User: Which surface of YjbR, a protein from Actinomycetota, does this minibinder cover?

Target: MVTEQDVRRSALALPATTEKPSYGTPGFRVRDKLFARLRDADTLVVFVADLSEKDALIASAPDRYFTTPHYDGYASVLVRLSEVGVEDLADILLESWRVRAPARLVAEFDAS

Starting binder: MLSESEFRRLLREFVRYYREYRRRHKEKAEEFLSLLVLLMRLGPEEGGVEEAARAFRRVAEEEAQ

Backbone model:
């Protein structure tokens, strides 16, 4: 079962990442751009490249990925942490970080 | 025709390849995105979805050269 501490640990392991609370919940930023936010104890908001990717993720694992009317039309998707393992959490955060991070930082990370 | 679980697995594999190619080969990623749109429209029970899945896998493997 993934916890808030697991999210914090995994997100902060990524390059150039800082934590800054947003509306009283943990937010994670790469070079000042938000790439993940804990909306509540079971809900992580992450970014995707486009709406087609969002739709495919939700269709592939609807117990894990979802959206609400507030998030419709945005390239972000909600994740139920109770449906995610620690290794999958790390992958989810990394992909969101790749979407938001400067391209050269991503290239340096992938080359190392 | 695919089972629900096979279709979901196919979508997960597609997302993995799309993410990799979007980062490295934008033109090829757009081809995969077109296939994603088709797969989502067809659904698991429509004829042709298995052929689309096989074509996707062949293109991904042969274009590694």
């Amino acid at each position: 079962m993934v916890t808030e501490q697991d999210v914090r640990r995994s997100a902060l392991a990524l390059p150039a990442t800082t934590e800054k609370p947003s509306y009283g919940t943990p937010g994670f930023r790469v070079r000042d751009k938000l790439f993940a936010r804990l909306r509540d104890a079971d809900t992580l908001v992450v970014f995707v490249a486009d709406l087609s990717e969002k739709d495919a993720l939700i269709a592939s694992a609807p117990d894990r990925y979802f959206t609400t009317p507030h998030y419709d039309g945005y390239a972000s998707v909600l994740v139920r942490l109770s449906e995610v393992g620690v290794e999958d959490l790390a992958d989810i955060l990394l992909e969101s970080w790749r979407v938001r991070a400067p391209a050269r930082l991503v290239a340096e990370f992938d080359a190392s | 025709m695919l089972s629900e679980s096979e279709f979901r697995r196919l979508l997960r594999e597609f997302v993995r390849y799309y993410r990799e190619y979007r980062r490295r080969h934008k033109e090829k990623a757009e081809e995969f995105l077109s296939l994603l749109v088709l797969l989502m429209r067809l659904g698991p029970e429509e004829g042709g979805v298995e052929e689309a899945a096989r074509a996707f896998r062949r293109v991904a493997e042969e274009e590694a050269q």

Advisor: It mainly covers the target helix from Ser52 to Ser60 and the flanking loops, reaching across to Glu95, Arg98 and Asp110. The binder's first two helices make the contacts. All structures and binding effects here are computed predictions, not experimental observations.

User: Take the best binder so far as the reference for each variant. What does p.Tyr21Gly do? This helix 1 tyrosine has no steady target contact.

Advisor: Predicted affinity is lower, and no reliable binding arrangement emerges. Glycine may destabilize the helix.

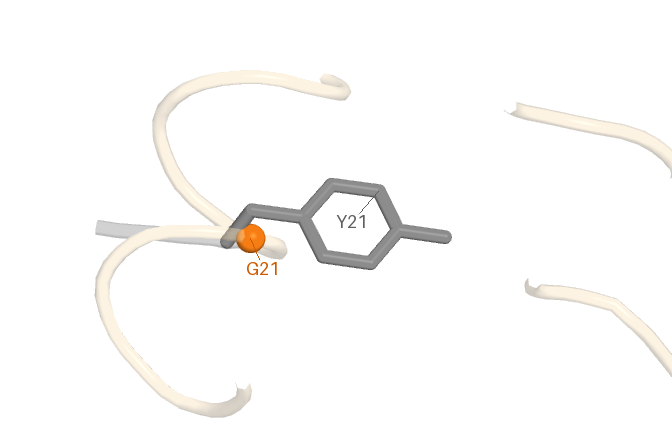
The p.Tyr21Gly variant is overlaid on the reference pose, old side chain gray and new orange, with no target residue (otherwise blue) near enough to draw. Only one of the repeated predictions is pictured each time, with dashes for its possible hydrogen bonds; the text counts only contacts that most of the models share.

User: And p.Met40Ala? This helix 2 methionine rests against target Asp55, Ala56 and Ala59.

Advisor: The variant is expected to be a far weaker binder. Its placement is uncertain, but alanine is probably too small to cover that patch.

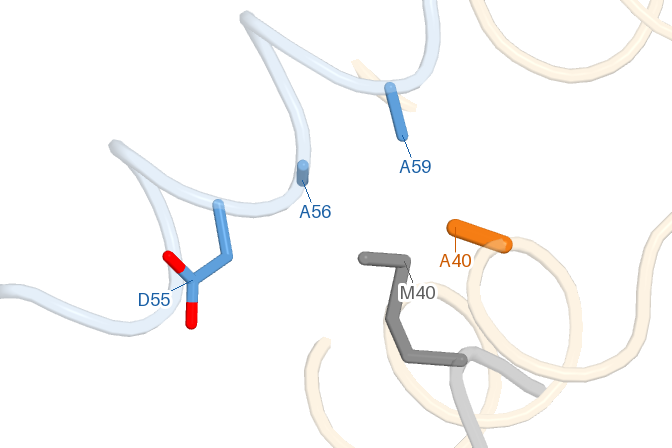
The p.Met40Ala edit appears with target Asp55, Ala56 and Ala59.

User: What about p.Arg19Phe? The helix 1 arginine touches target Leu57 and Glu95 and forms a salt bridge with Glu53.

Advisor: Predicted affinity is much lower, with no dependable pose. Phenylalanine cannot pair with a carboxylate, so it likely suits this acidic area poorly.

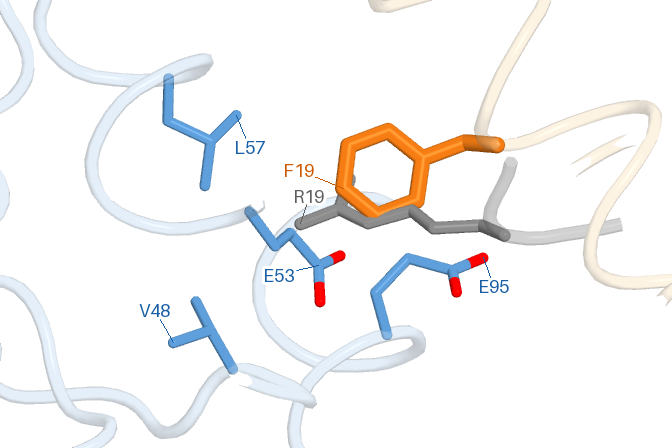
Target Val48, Glu53, Leu57 and Glu95 surround p.Arg19Phe.

User: How does p.Leu11Tyr fare? The helix 1 leucine lies against target Ala59 and Ser60.

Advisor: It is expected to reduce affinity sharply. The binder cannot be placed with confidence; perhaps the ring is too bulky so near the target helix.

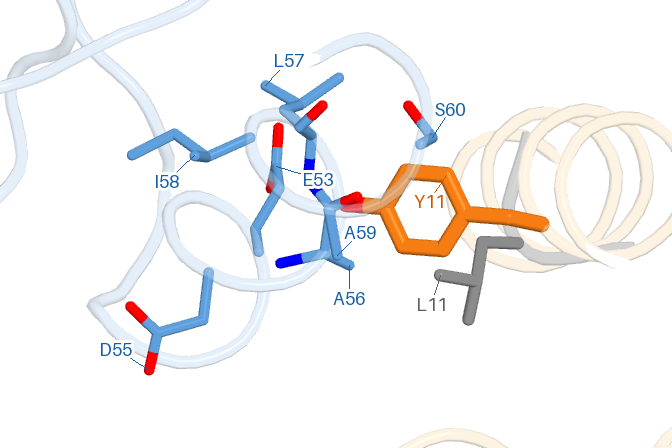
The p.Leu11Tyr variant is overlaid on the reference pose near target Ala56, Leu57, Ala59 and Ser60.

User: And p.Leu36Tyr, where the helix 2 leucine meets target Ala56?

Advisor: A much weaker binder is expected, and its position is unresolved. The small alanine probably allows a close approach that tyrosine obstructs.

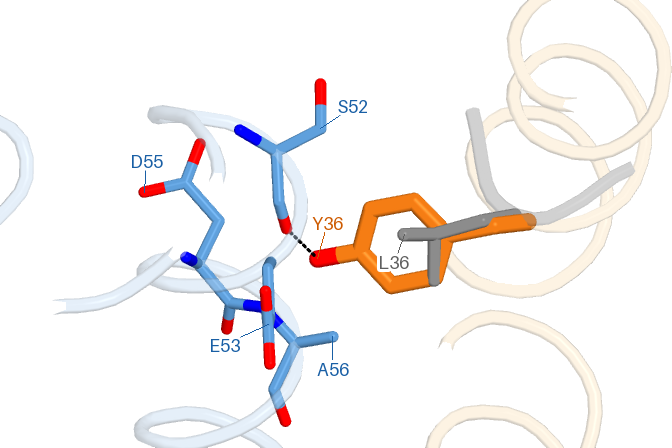
The p.Leu36Tyr edit appears with target Ser52, Glu53, Asp55 and Ala56.

User: What about p.Val15Ile? The helix 1 valine contacts target Leu57.

Advisor: Predicted affinity is higher, and this becomes the reference. Isoleucine keeps target Leu57 and adds Ala56, suggesting that its extra carbon fills a small nonpolar gap. Binder Tyr18 loses its packing against target Asp50.

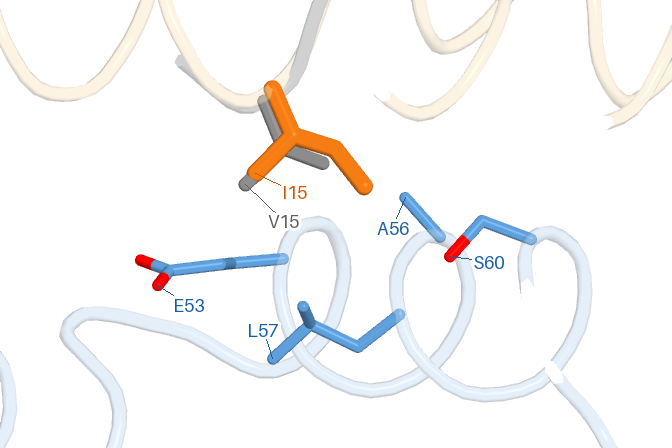
Target Glu53, Ala56, Leu57 and Ser60 surround p.Val15Ile.

User: What does p.Leu11Met do to the leucine touching target Ala59 and Ser60?

Advisor: It is expected to reduce affinity greatly. Methionine retains only target Ser60, and its flexible chain may fill the space less snugly than a branched one.

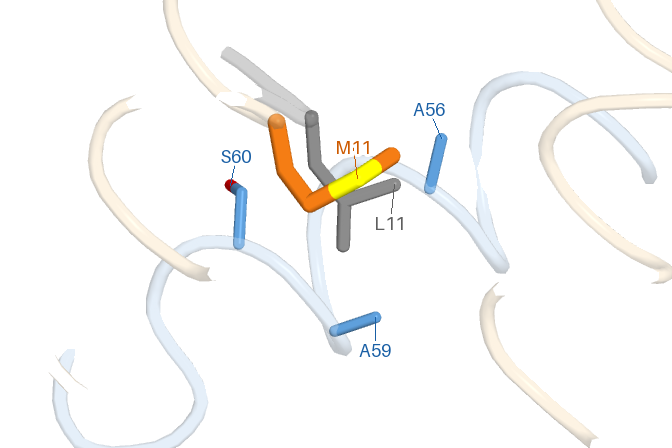
The p.Leu11Met edit appears with target Ala56, Ala59 and Ser60.

User: And p.Ile15Met? The isoleucine sits on target Ala56 and Leu57.

Advisor: Predicted affinity is far lower, without a trustworthy pose. Valine and isoleucine both branch next to the backbone, and that compact shape may be what fits here.

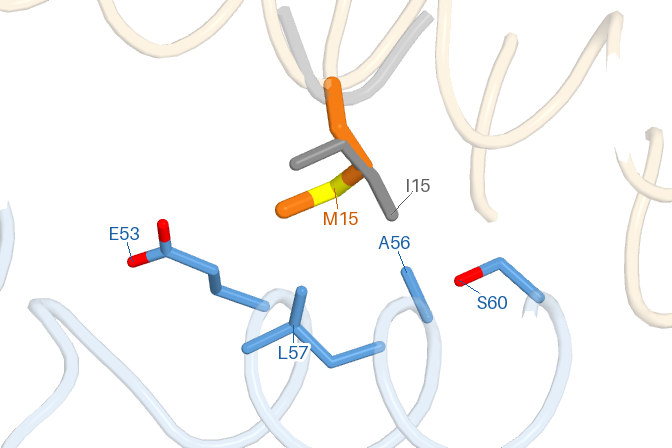
Target Glu53, Ala56, Leu57 and Ser60 surround p.Ile15Met.

User: With binder Ile15 present, how does p.Leu11Tyr fare? The leucine still touches target Ala59 and Ser60.

Advisor: Again, the variant is expected to be a far weaker binder with no settled placement. Crowding by the ring remains plausible.

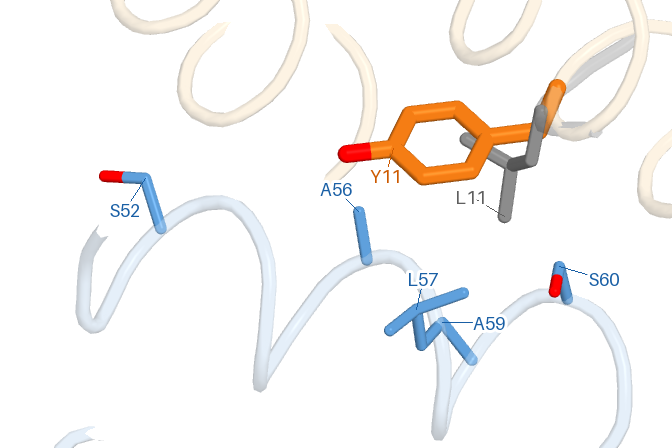
The p.Leu11Tyr variant is overlaid on the reference pose near target Ser52, Ala56, Leu57, Ala59 and Ser60.

User: And p.Met40Ala in this reference, where methionine contacts target Asp55 and Ala56?

Advisor: Predicted affinity is much lower here too, and the pose is uncertain. A lone methyl group again seems to offer too little nonpolar surface.

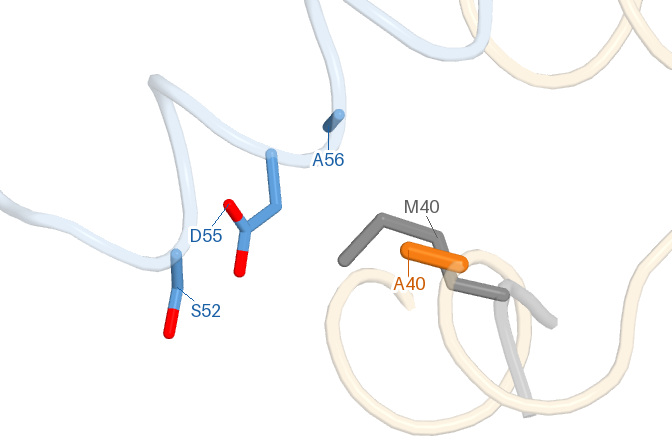
The p.Met40Ala edit appears with target Ser52, Asp55 and Ala56.

User: What about p.Phe7Trp/p.Glu63Pro? Neither the helix 1 phenylalanine nor the loop glutamate steadily contacts the target.

Advisor: The pair is expected to enhance affinity, and both edits join the reference. Binder Trp7 grazes target Ala59, Pro63 makes no lasting contact, and binder Arg8 gains a hydrogen bond to the backbone of target Ala59. The larger ring may help seat this end of the helix, though neither edit can be credited alone.

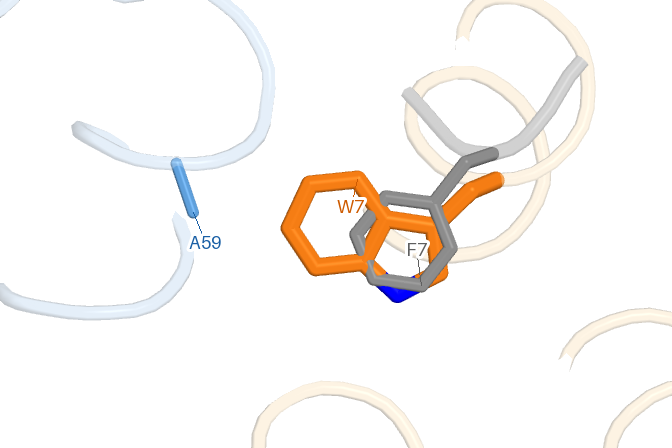
The p.Phe7Trp edit appears beside target Ala59.

User: And p.Leu11Met/p.Leu33Val/p.Met40Gln? Binder Leu11 touches target Ala59 and Ser60, Leu33 in helix 2 brushes target Asp50 and Ser52, and Met40 meets target Asp55 and Ala56.

Advisor: A far weaker binder is expected, with no reliable pose. The methionine at position 11 could suffice, given its effect alone, so the other edits are hard to judge.

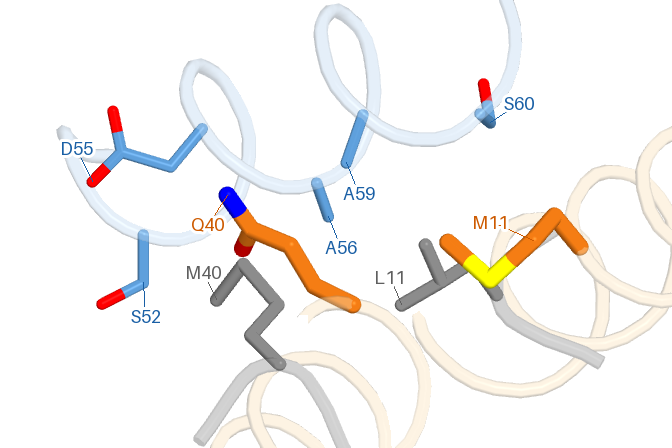
The p.Leu11Met/p.Met40Gln edits appear with target Ser52, Asp55, Ala56, Ala59 and Ser60.

User: How about p.Val37Pro/p.Glu46Arg? The helix 2 valine skims target Ser52, while the helix 3 glutamate has no steady target contact.

Advisor: Predicted affinity is much lower. Neither new residue holds a target contact. Binder Leu36 gains target Ser52, and binder Met40 trades target Ala56 for Ala59. Proline may distort helix 2, although its effect is not isolated.

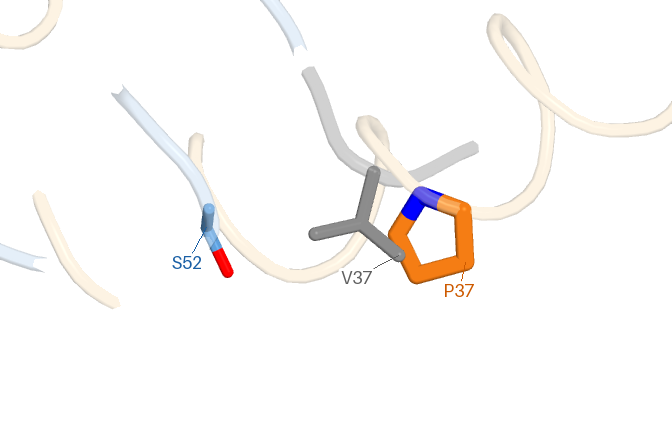
The p.Val37Pro edit appears beside target Ser52.

User: What does p.Arg12Ala do? This helix 1 arginine hydrogen-bonds to the backbone of target Ser60.

Advisor: Predicted affinity is about unchanged, and the reference stays. Alanine only grazes that serine, and binder Arg8 loses its hydrogen bond to target Ala59. These bonds may add little because water competes for them.

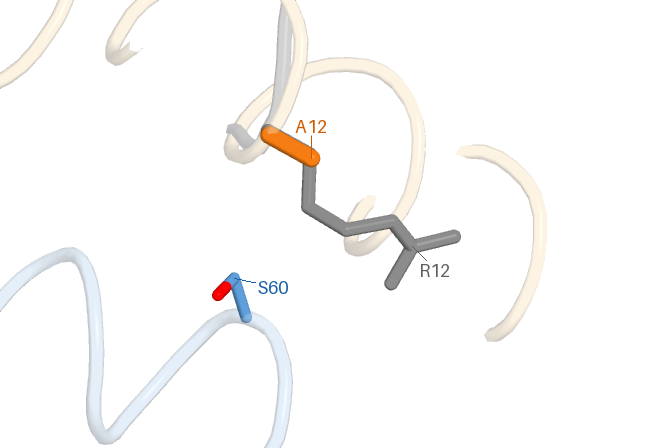
The p.Arg12Ala edit appears beside target Ser60.

User: And p.Phe14Ile, at a helix 1 position without steady target contact?

Advisor: This is expected to be a stronger binder and becomes the reference. Isoleucine also stays off the target, but binder Trp7 and Met40 now both press against target Ala59. The effect is probably indirect, through how the binder's helices settle together.

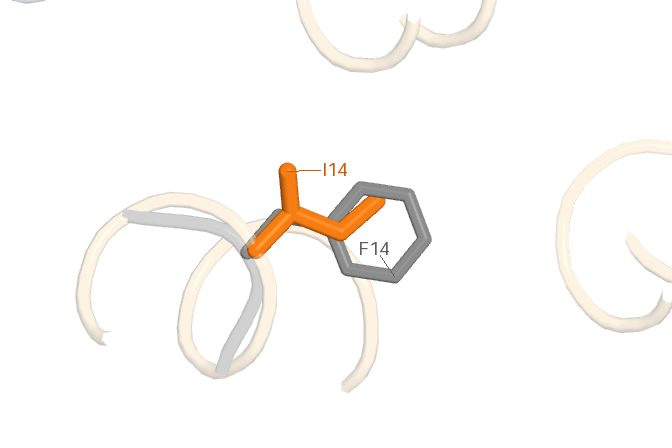
The p.Phe14Ile edit is shown with no target residue near enough to draw.

User: What about p.Leu11Ile/p.Met40Val/p.Glu46Arg? The leucine touches target Ala59 and Ser60, the methionine target Asp55, Ala56 and Ala59, and the glutamate nothing steadily on the target.

Advisor: Predicted affinity is higher, and all three edits enter the reference. Binder Ile11 contacts target Ala56 and Ser60, binder Val40 meets target Ala56, and Arg46 stays off the interface. Binder Leu33 now rests on target Ser52. Compact branched side chains may fit better around the alanine, but their separate contributions are unknown.

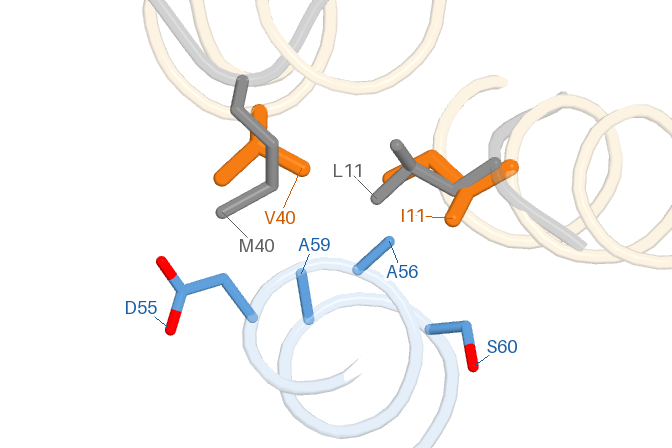
The p.Leu11Ile/p.Met40Val edits appear with target Asp55, Ala56, Ala59 and Ser60.

User: And p.Ile11Glu/p.Tyr18Ile/p.Arg19Lys? The isoleucine touches target Ala56 and Ser60. The tyrosine hydrogen-bonds to target Asp50 and lies against Glu53, while the arginine pairs with target Glu53 and touches Glu95.

Advisor: Together they are expected to reduce affinity greatly, leaving the pose undetermined. Burying glutamate's charge, removing tyrosine's hydroxyl and shortening the basic side chain could each contribute.

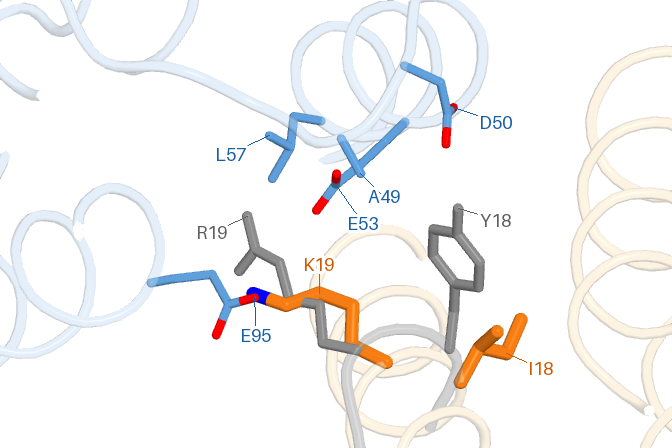
The p.Tyr18Ile/p.Arg19Lys edits are overlaid on the reference pose near target Ala49, Asp50, Glu53, Leu57 and Glu95.

User: How does p.Arg8Leu/p.Ile11Asn fare? The arginine bonds to the backbone of target Ala59 and touches Ser60 and Pro62; the isoleucine meets target Ala56 and Ser60.

Advisor: Predicted affinity is far lower, with no convincing placement. Polar asparagine may suit the packing site poorly, though losing the arginine could also matter.

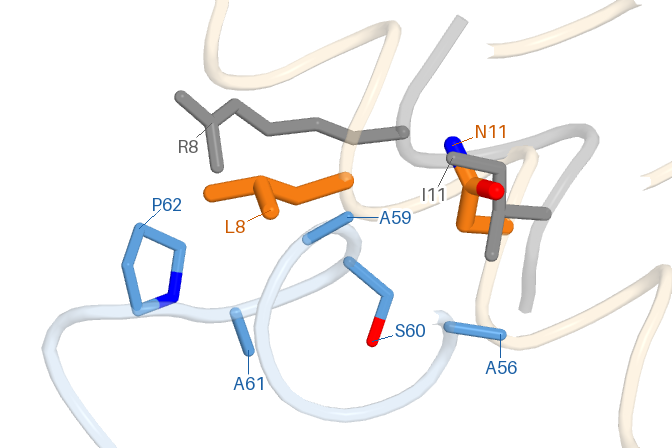
The p.Arg8Leu/p.Ile11Asn variant is overlaid on the reference pose near target Ala56, Ala59, Ser60, Ala61 and Pro62.

User: And p.Leu33Ser, where the leucine rests on target Ser52?

Advisor: A much weaker binder is expected. Serine hydrogen-bonds to target Asp50, and binder Arg19 and Leu36 gain packing against target Glu53 and Ser52, respectively. However, binder Arg8 loses its bond to target Ala59, and binder Arg23 its salt bridge with target Asp110. Removing leucine's bulk may shift the whole binder.

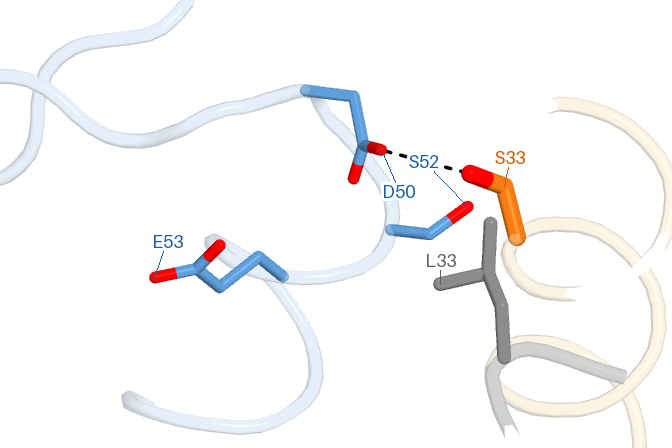
Target Asp50, Ser52 and Glu53 surround p.Leu33Ser.

User: Which design comes out best, and what does this target want?

Advisor: The best carries p.Phe7Trp/p.Leu11Ile/p.Phe14Ile/p.Val15Ile/p.Met40Val/p.Glu46Arg/p.Glu63Pro. Its predicted affinity is far higher than the starting binder's, and its interface is modelled with confidence.

Final binder: MLSESEWRRLIREIIRYYREYRRRHKEKAEEFLSLLVLLVRLGPERGGVEEAARAFRRVAEEPAQ

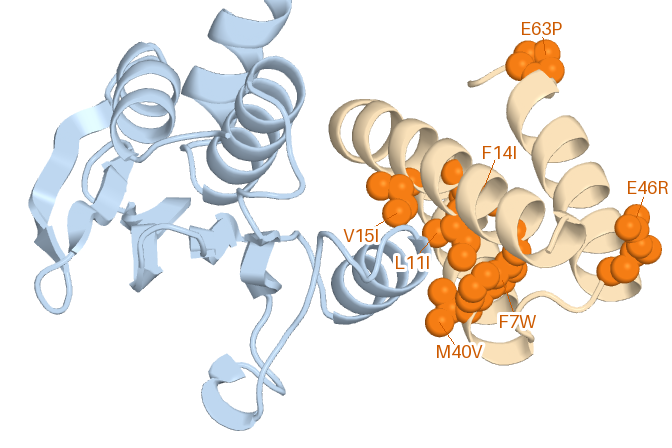
The final complex shows the target in pale blue and the binder in pale orange, with side chains that differ from the start as orange spheres.

The predictions favor branched nonpolar side chains around target Ala56 and Leu57, supplied by binder Ile11, Ile15, Leu36 and Val40. Beside them, binder Leu33 covers target Ser52 and binder Trp7 covers target Ala59, while isoleucine at binder position 14 seems to help indirectly.

Around this core, the favored design keeps polar partners: binder Tyr18 for target Asp50, binder Arg19 and Arg22 for target Glu53 and Glu95, binder Arg23 for target Asp110, and binder Arg8 for the backbone of target Ala59. Of these, only Arg19 is tested alone. Binder Arg12 appears dispensable.

In the binder, the predictions disfavor tyrosine at 11 or 36, methionine at 11 or 15, alanine at 40, serine at 33, phenylalanine at 19 and glycine at 21. Combined edits also suggest avoiding polar residues at 11 and proline within helix 2.